The target is an acyl-CoA dehydrogenase from Actinomycetes.

Target sequence: MIGQPGDGMEIVKSVFSWTCAPIGAACVGRMRAAFDYAYEFARTDTRSGPHLVIEYQNAGYMLADIKIRIEAARYLSWKAADHFDKTGGKDRELANITKVYASEQSVQVVYDAMRLVGVDAYTDKTPISGIMQDVLCFPVYDGGNMGVRRRQLHEMLMQPSYDPLALAENRLSLG

Starting binder: GRSYERPYAEEIVLFAMQAKSPTARLFARAMLSEDIESEEFEYYSDKEKEAIREALKIVKELLRS

Modelled complex:
Amino acid sequence: MIGQPGDGMEIVKSVFSWTCAPIGAACVGRMRAAFDYAYEFARTDTRSGPHLVIEYQNAGYMLADIKIRIEAARYLSWKAADHFDKTGGKDRELANITKVYASEQSVQVVYDAMRLVGVDAYTDKTPISGIMQDVLCFPVYDGGNMGVRRRQLHEMLMQPSYDPLALAENRLSLG
Amino acid sequence: GRSYERPYAEEIVLFAMQAKSPTARLFARAMLSEDIESEEFEYYSDKEKEAIREALKIVKELLRS
């Protein structure tokens, strides 16, 4: 730990465990790393055919899906941090949504990147196996997606004061 | 090993810059600082170490403004 007790680091660690928005950005970073490798591989490798891997429709559609998931998670994580500030740190709905979505998408993205690259992705010949080890813990890390994050969302949805439009308007979800 | 840390570092900077959130800047500083202080950092390549350090400098500068 850097600095003295009561340092800004202590405050950020406390907020970090509550909001999950930073976990979303970390997930996007890992998804991006897997995409960058798989995309370069697909654009340069002709492994067992007459065409680059990216020219085959199946591989191209996998890359497109990976990019879609990355962008959805990226903007969600940015909005979650913005909403947290705009609500004075009082609304955690979007942070929970972001953590669940980004962490679960990161596993799917990295798995798709592994399948696109092939068996070498399961070895230390590529960075992808290390990225997979990192993302596999995210759904359970820092408040599990079922036991904490979805439970908190469910409890919020049950509240009579819950306003499903509040997030879109940067207002408190529970009035 | 750690060739994937540059995209992560770049993404954290984007989060700090684009989320329109002062708190995102604090989060970004905390994450990058923890990376540098981690035992795993010793295993990063020189380029990846520099990427993390450069990202932290950028985020610290954002916090000053």
């Amino acid at each position: 730990m850097i600095g003295q007790p009561g340092d800004g680091m202590e405050i950020v660690k406390s907020v970090f465990s509550w909001t999950c928005a930073p976990i979303g950005a970390a997930c996007v970073g890992r998804m991006r790393a897997a995409f960058d490798y798989a995309y370069e591989f697909a654009r340069t490798d002709t492994r067992s055919g007459p065409h680059l891997v990216i020219e085959y429709q199946n591989a191209g559609y996998m890359l497109a899906d990976i990019k879609i998931r990355i962008e959805a998670a990226r903007y969600l994580s940015w909005k979650a941090a913005d909403h947290f500030d705009k609500t004075g740190g009082k609304d955690r709905e979007l942070a929970n949504i972001t953590k669940v979505y980004a962490s679960e998408q990161s596993v799917q993205v990295v798995y798709d990147a592994m399948r696109l690259v092939g068996v070498d992705a399961y070895t230390d010949k590529t960075p992808i196996s290390g990225i997979m080890q990192d993302v596999l813990c995210f759904p359970v890390y820092d408040g599990g997606n079922m036991g904490v994050r979805r439970r908190q969302l469910h409890e919020m949805l049950m509240q009579p004061s819950y306003d499903p439009l509040a997030l879109a308007e940067n207002r408190l979800s529970l009035g | 090993g750690r060739s994937y840390e540059r995209p992560y570092a770049e993404e954290i900077v984007l989060f700090a810059m684009q989320a329109k959130s002062p708190t995102a800047r604090l989060f970004a500083r905390a994450m990058l600082s923890e990376d540098i202080e981690s035992e795993e950092f010793e295993y990063y390549s020189d380029k990846e170490k520099e990427a993390i350090r450069e990202a932290l400098k950028i985020v610290k500068e954002l916090l000053r403004s």

All structures and binding outcomes here are computed predictions, not laboratory measurements.

## Round 1

The binder mutations E5L, L14N and E37V rank far worse than the starting design. Leucine at position 5 cannot keep glutamate's salt bridge to target R30, a plausible cost, and binder Y4 slips off target G130. Position 14 only grazes the target before and after, and position 37 has no stable contact.

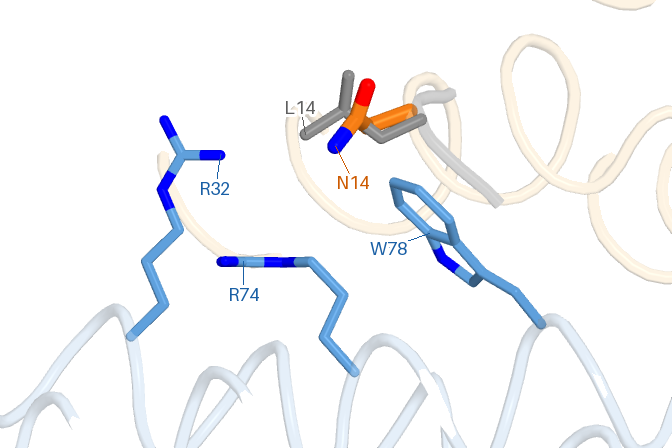
L14N near target R32, R74 and W78, with the old side chain gray, the new one orange and target residues blue. Each close-up shows one of several predicted models, with close polar atoms joined by dashes; the text follows the consensus of the predictions, so the two can differ.

## Round 2

With F15L, P22R and T23S, predicted binding improves, and this becomes the current lead. In the binder's first helix, L15 keeps phenylalanine's contacts with target A25 and W78 and trades A81 for A21 and P22; the smaller side chain may fit this nonpolar patch better. In the second helix, R22 adds a backbone hydrogen bond to target D85, while S23 retains a hydrogen bond to that aspartate.

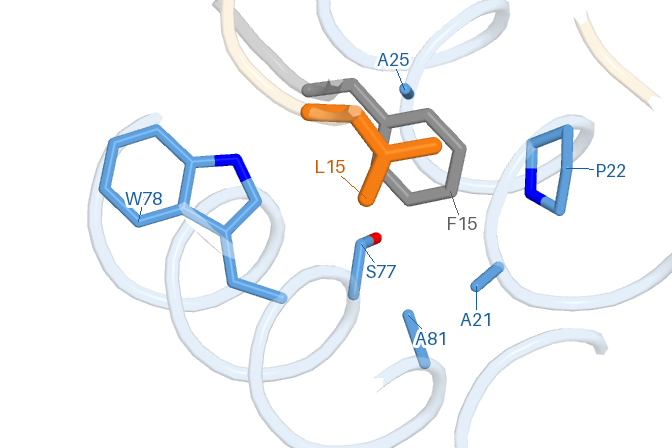
F15L among target A21, P22, A25, W78 and A81.

## Round 3

S3D, Q18K and A19T bring a predicted gain and join the current lead. Binder T19 reaches target A81 as well as W78, suggesting that threonine fills a little spare room. Binder K18 lies against target W78, as glutamine did, and D3 makes no lasting contact.

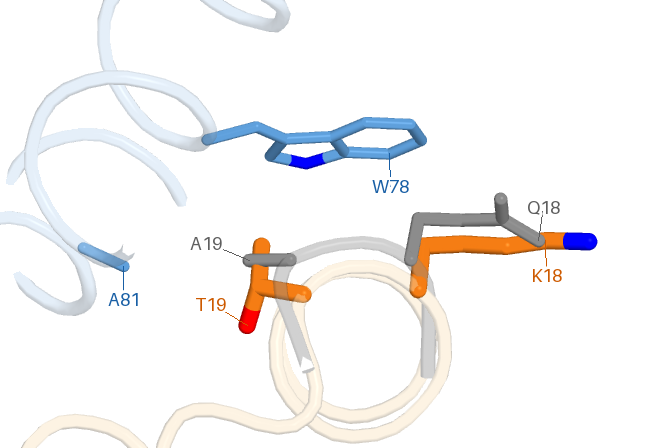
A19T and Q18K beside target W78 and A81.

## Round 4

The calculation strongly disfavors R2N, T19I and E34W. Binder I19 keeps target W78 and A81 but also meets D82, perhaps pressing a nonpolar group against a charge that prefers water. Binder N2 and W34 contribute little contact, and Y4 again leaves target G130.

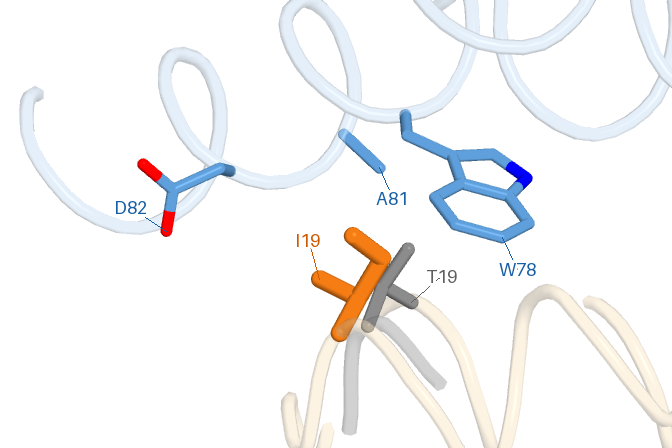
T19I with target W78, A81 and D82.

## Round 5

K20N, L26I and S65Q leave predicted binding essentially unchanged and are not kept. Binder positions 20 and 65 stay clear of the target, while position 26 simply exchanges one aromatic neighbor, target F16, for another, W18.

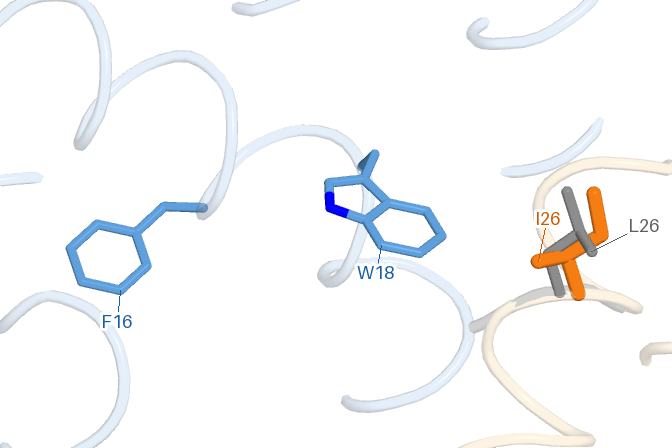
L26I near target F16 and W18.

## Round 6

D3W, F27Y and A28W cause a large predicted loss. The binder's new tryptophans find target P127 and P22, but Y27 gives up target S17, T19 and I23 while picking up K13. The salt bridge from binder E5 to target R30 also disappears. The added bulk may prevent the binder from seating properly.

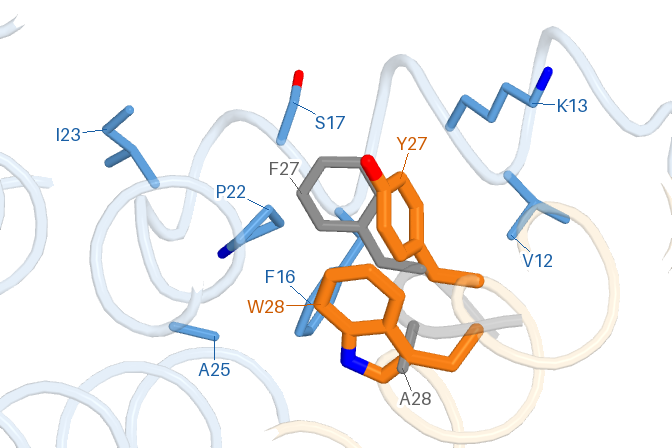
F27Y and A28W near target K13, F16, S17, P22 and I23.

## Round 7

R2K, E11V and L15V rank far worse, and the model cannot place the binder with confidence. In the current lead, binder E11 lies along target A25, V28 and G29 and forms salt bridges with R32 and R74. Valine has neither that reach nor that charge, and at position 15 it may also underfill the nonpolar patch.

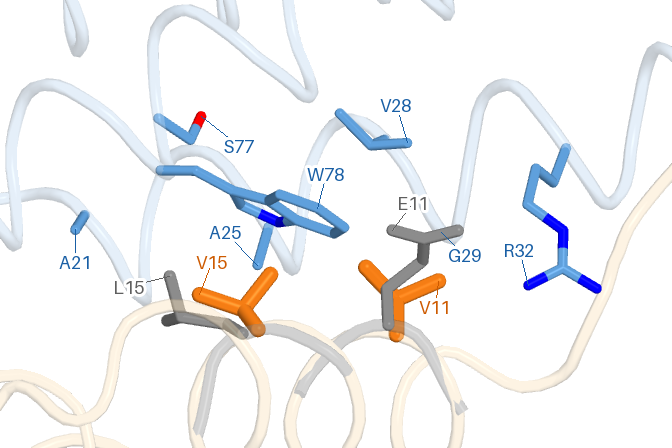
E11V and L15V laid onto the earlier pose, near target A21, A25, V28, R32 and W78.

## Round 8

S21H, R22V and A28V are predicted to be very damaging, leaving no reliable docked structure. In the current lead, binder S21, in the loop between the first two helices, and the backbone of R22 both hydrogen-bond to target D85. A bulky histidine or a branched valine could disturb this tight arrangement.

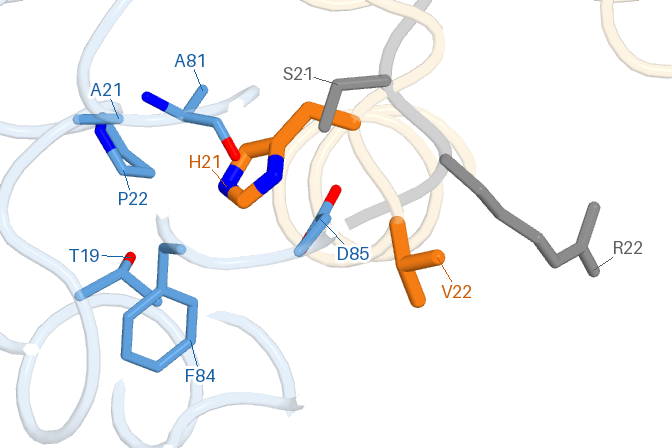
S21H and R22V near target A81, F84 and D85.

## Round 9

Predicted binding is sharply reduced by E10K, E11R and R22A, and the binder's position becomes uncertain. Both binder glutamates had paired with target R32, and E11 with R74 too. Reversing their charges probably turns attraction into repulsion.

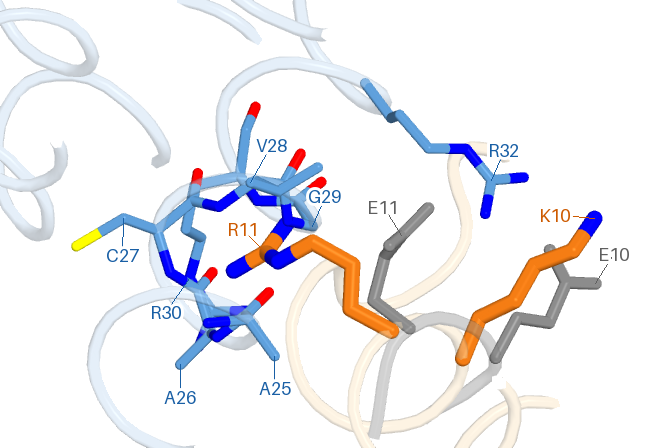
E11R and E10K laid onto the earlier pose, near target V28, G29, R30 and R32.

## Round 10

Y4R, Y8K and L15F rank far below the current lead. Binder R4 gains a salt bridge to target D134, but both it and K8 put positive charge near target R30, which may outweigh that benefit. Restoring binder F15 trades target W78 for A81, consistent with leucine fitting better, though its effect is not isolated.

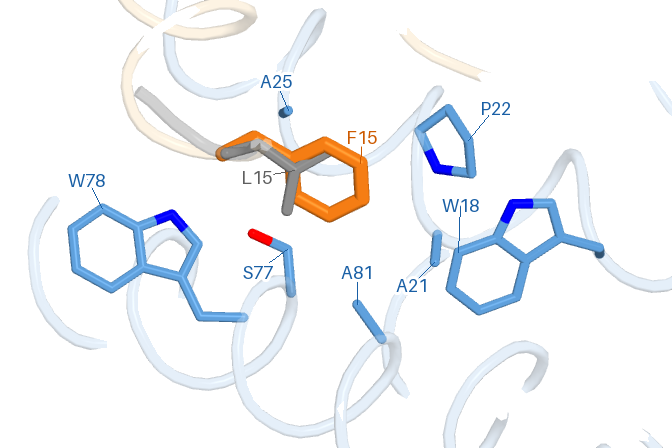
L15F among target A21, P22, A25, W78 and A81.

## Round 11

The calculation favors L26I, E48S and K57R, which are carried into the current lead. None of the new residues holds a contact with the target, so direct interactions do not explain the gain. Elsewhere, binder Y4 picks up target P127, and binder I12 meets target A25 and A26, hinting at a subtle reseating. L26I also appeared in the neutral round 5, so it cannot simply take the credit.

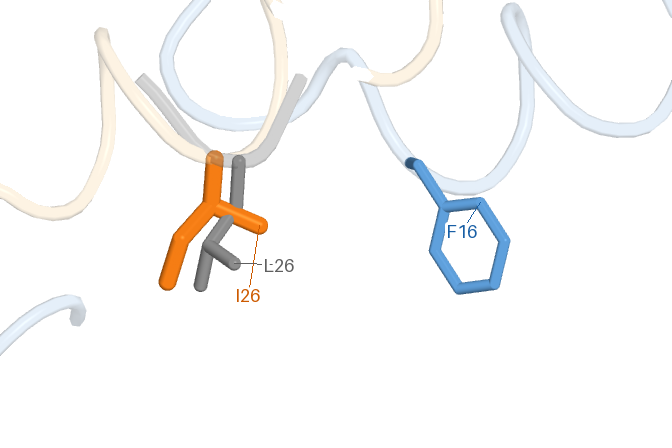
L26I near target F16.

## Round 12

R2S, E5W and P7K produce a large predicted loss. Binder K7 forms a new salt bridge to target D36, but two others vanish: binder R2 to target D134, and binder E5 to target R30. Binder Y4 also lets go of target P127 and G130. Together these changes appear to loosen the binder's N-terminal end.

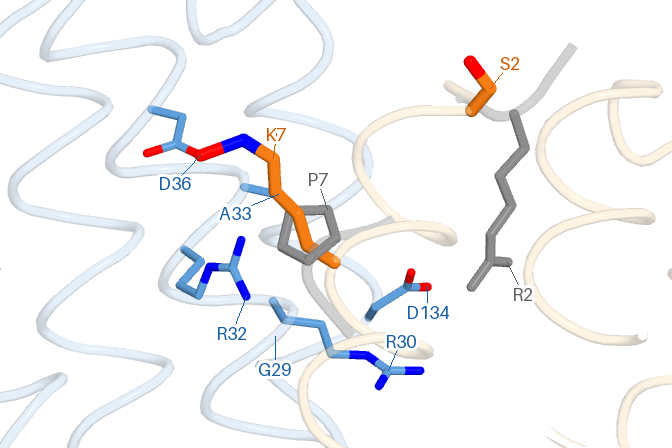
P7K and R2S with target R30, R32, A33, D36 and D134.

## Round 13

E11M, A24L and E34L are heavily disfavored, with no dependable placement of the binder. Methionine offers length at position 11 but no charge to pair with target R32 and R74. Binder L24 may also be too large where alanine just brushed target P22 and A81.

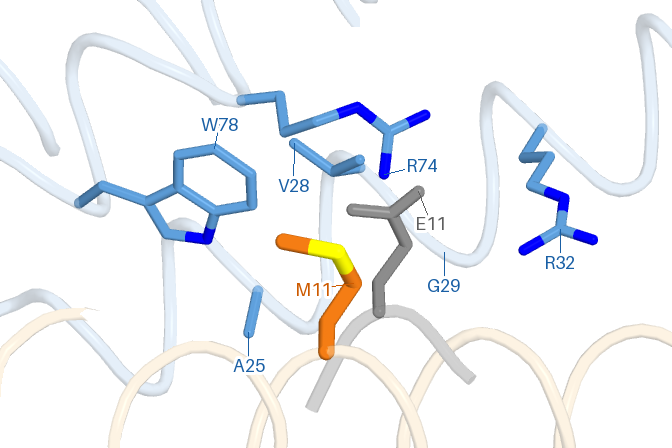
E11M among target A25, V28, G29, R32 and R74.

## Round 14

P7Y, K18I and E34Q rank worse. Binder Y7 keeps proline's neighbors, target G29, R32 and A33, and adds a hydrogen bond to D36. Binder I18 stays on target W78, and Q34 remains out of contact. However, binder Y4 loses target P127 and binder I12 loses target A26, so the new bond may come at the expense of overall fit.

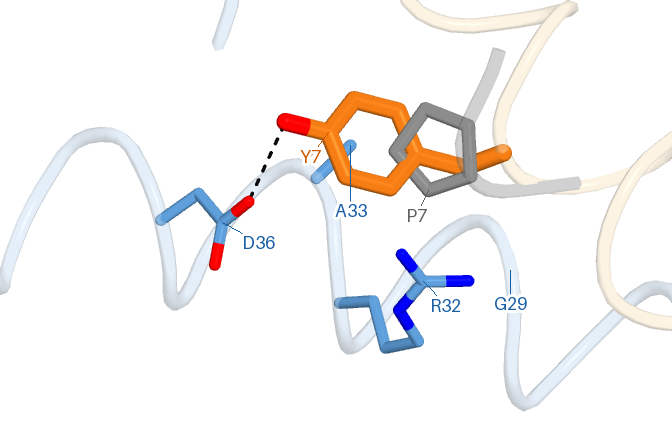
P7Y with target G29, R32, A33 and D36.

## Round 15

For P7S, E10M and E11Y, predicted binding drops steeply and no convincing complex emerges. The neutral replacements at binder positions 10 and 11 cannot form salt bridges with target R32 or R74. All four substitutions of E11 share this result, pointing to the carboxylate's importance, although each came with other mutations.

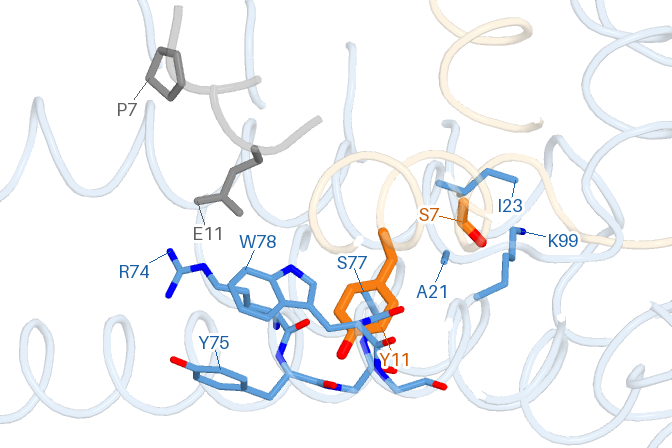
E11Y and P7S laid onto the earlier pose, with target residues including R74, S77 and W78.

## Round 16

K18R, A24M and F27L rank far worse. Binder R18 stays on target W78, while the smaller L27 no longer reaches target I23. Binder M24 packs against target P22, A81 and F84, but binder R22 and S23 lose their hydrogen bonds to target D85. Methionine may be wedging that region apart.

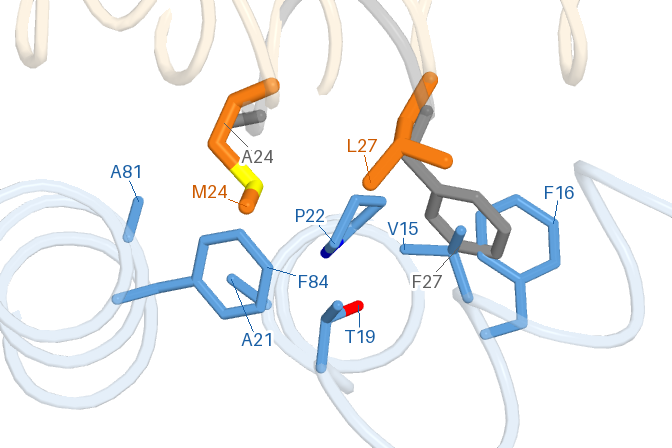
F27L and A24M near target F16, T19, P22, A81 and F84.

## What the predictions favor

The best design comes from round 11 and ranks far better than the start. It carries S3D, F15L, Q18K, A19T, P22R, T23S, L26I, E48S and K57R.

Final binder: GRDYERPYAEEIVLLAMKTKSRSARIFARAMLSEDIESEEFEYYSDKSKEAIREALRIVKELLRS

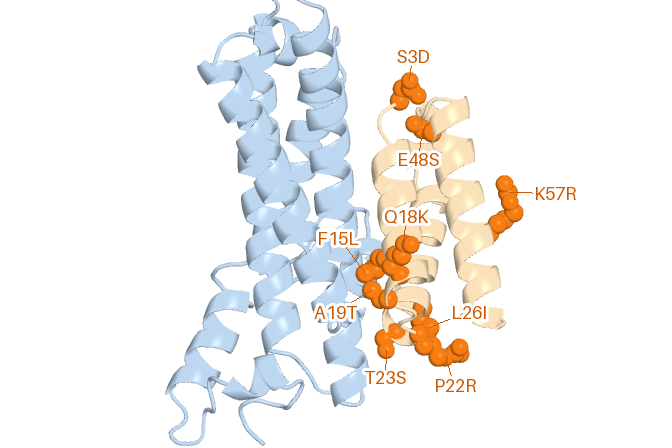
The final complex, with the target pale blue, the binder pale orange and side chains that differ from the start as orange spheres.

Because mutations came in groups, the preferences at single positions are inferences. The predictions favor acidic residues on the binder's first helix facing the target's arginines: E5 for R30, E10 for R32 and, most consistently, E11 for R32 and R74. Nearby, they favor binder R2 and Y4 engaging target D134, with the tyrosine resting on P127, G130 and I131.

The nonpolar center appears to need closely fitted side chains: binder P7, Y8 and I12 along the target helix from A25 to A33, leucine at 15 and threonine at 19 against target W78, and phenylalanine at 27 over target F16, T19, P22 and I23. At the polar edge, small serines at binder positions 21 and 23 and the backbone of 22 hold target D85.

The calculation disfavors designs that remove those glutamates, add positive charge near target R30 or R32, enlarge binder A24 or A28, or gain a contact with target D36 while loosening the existing ones.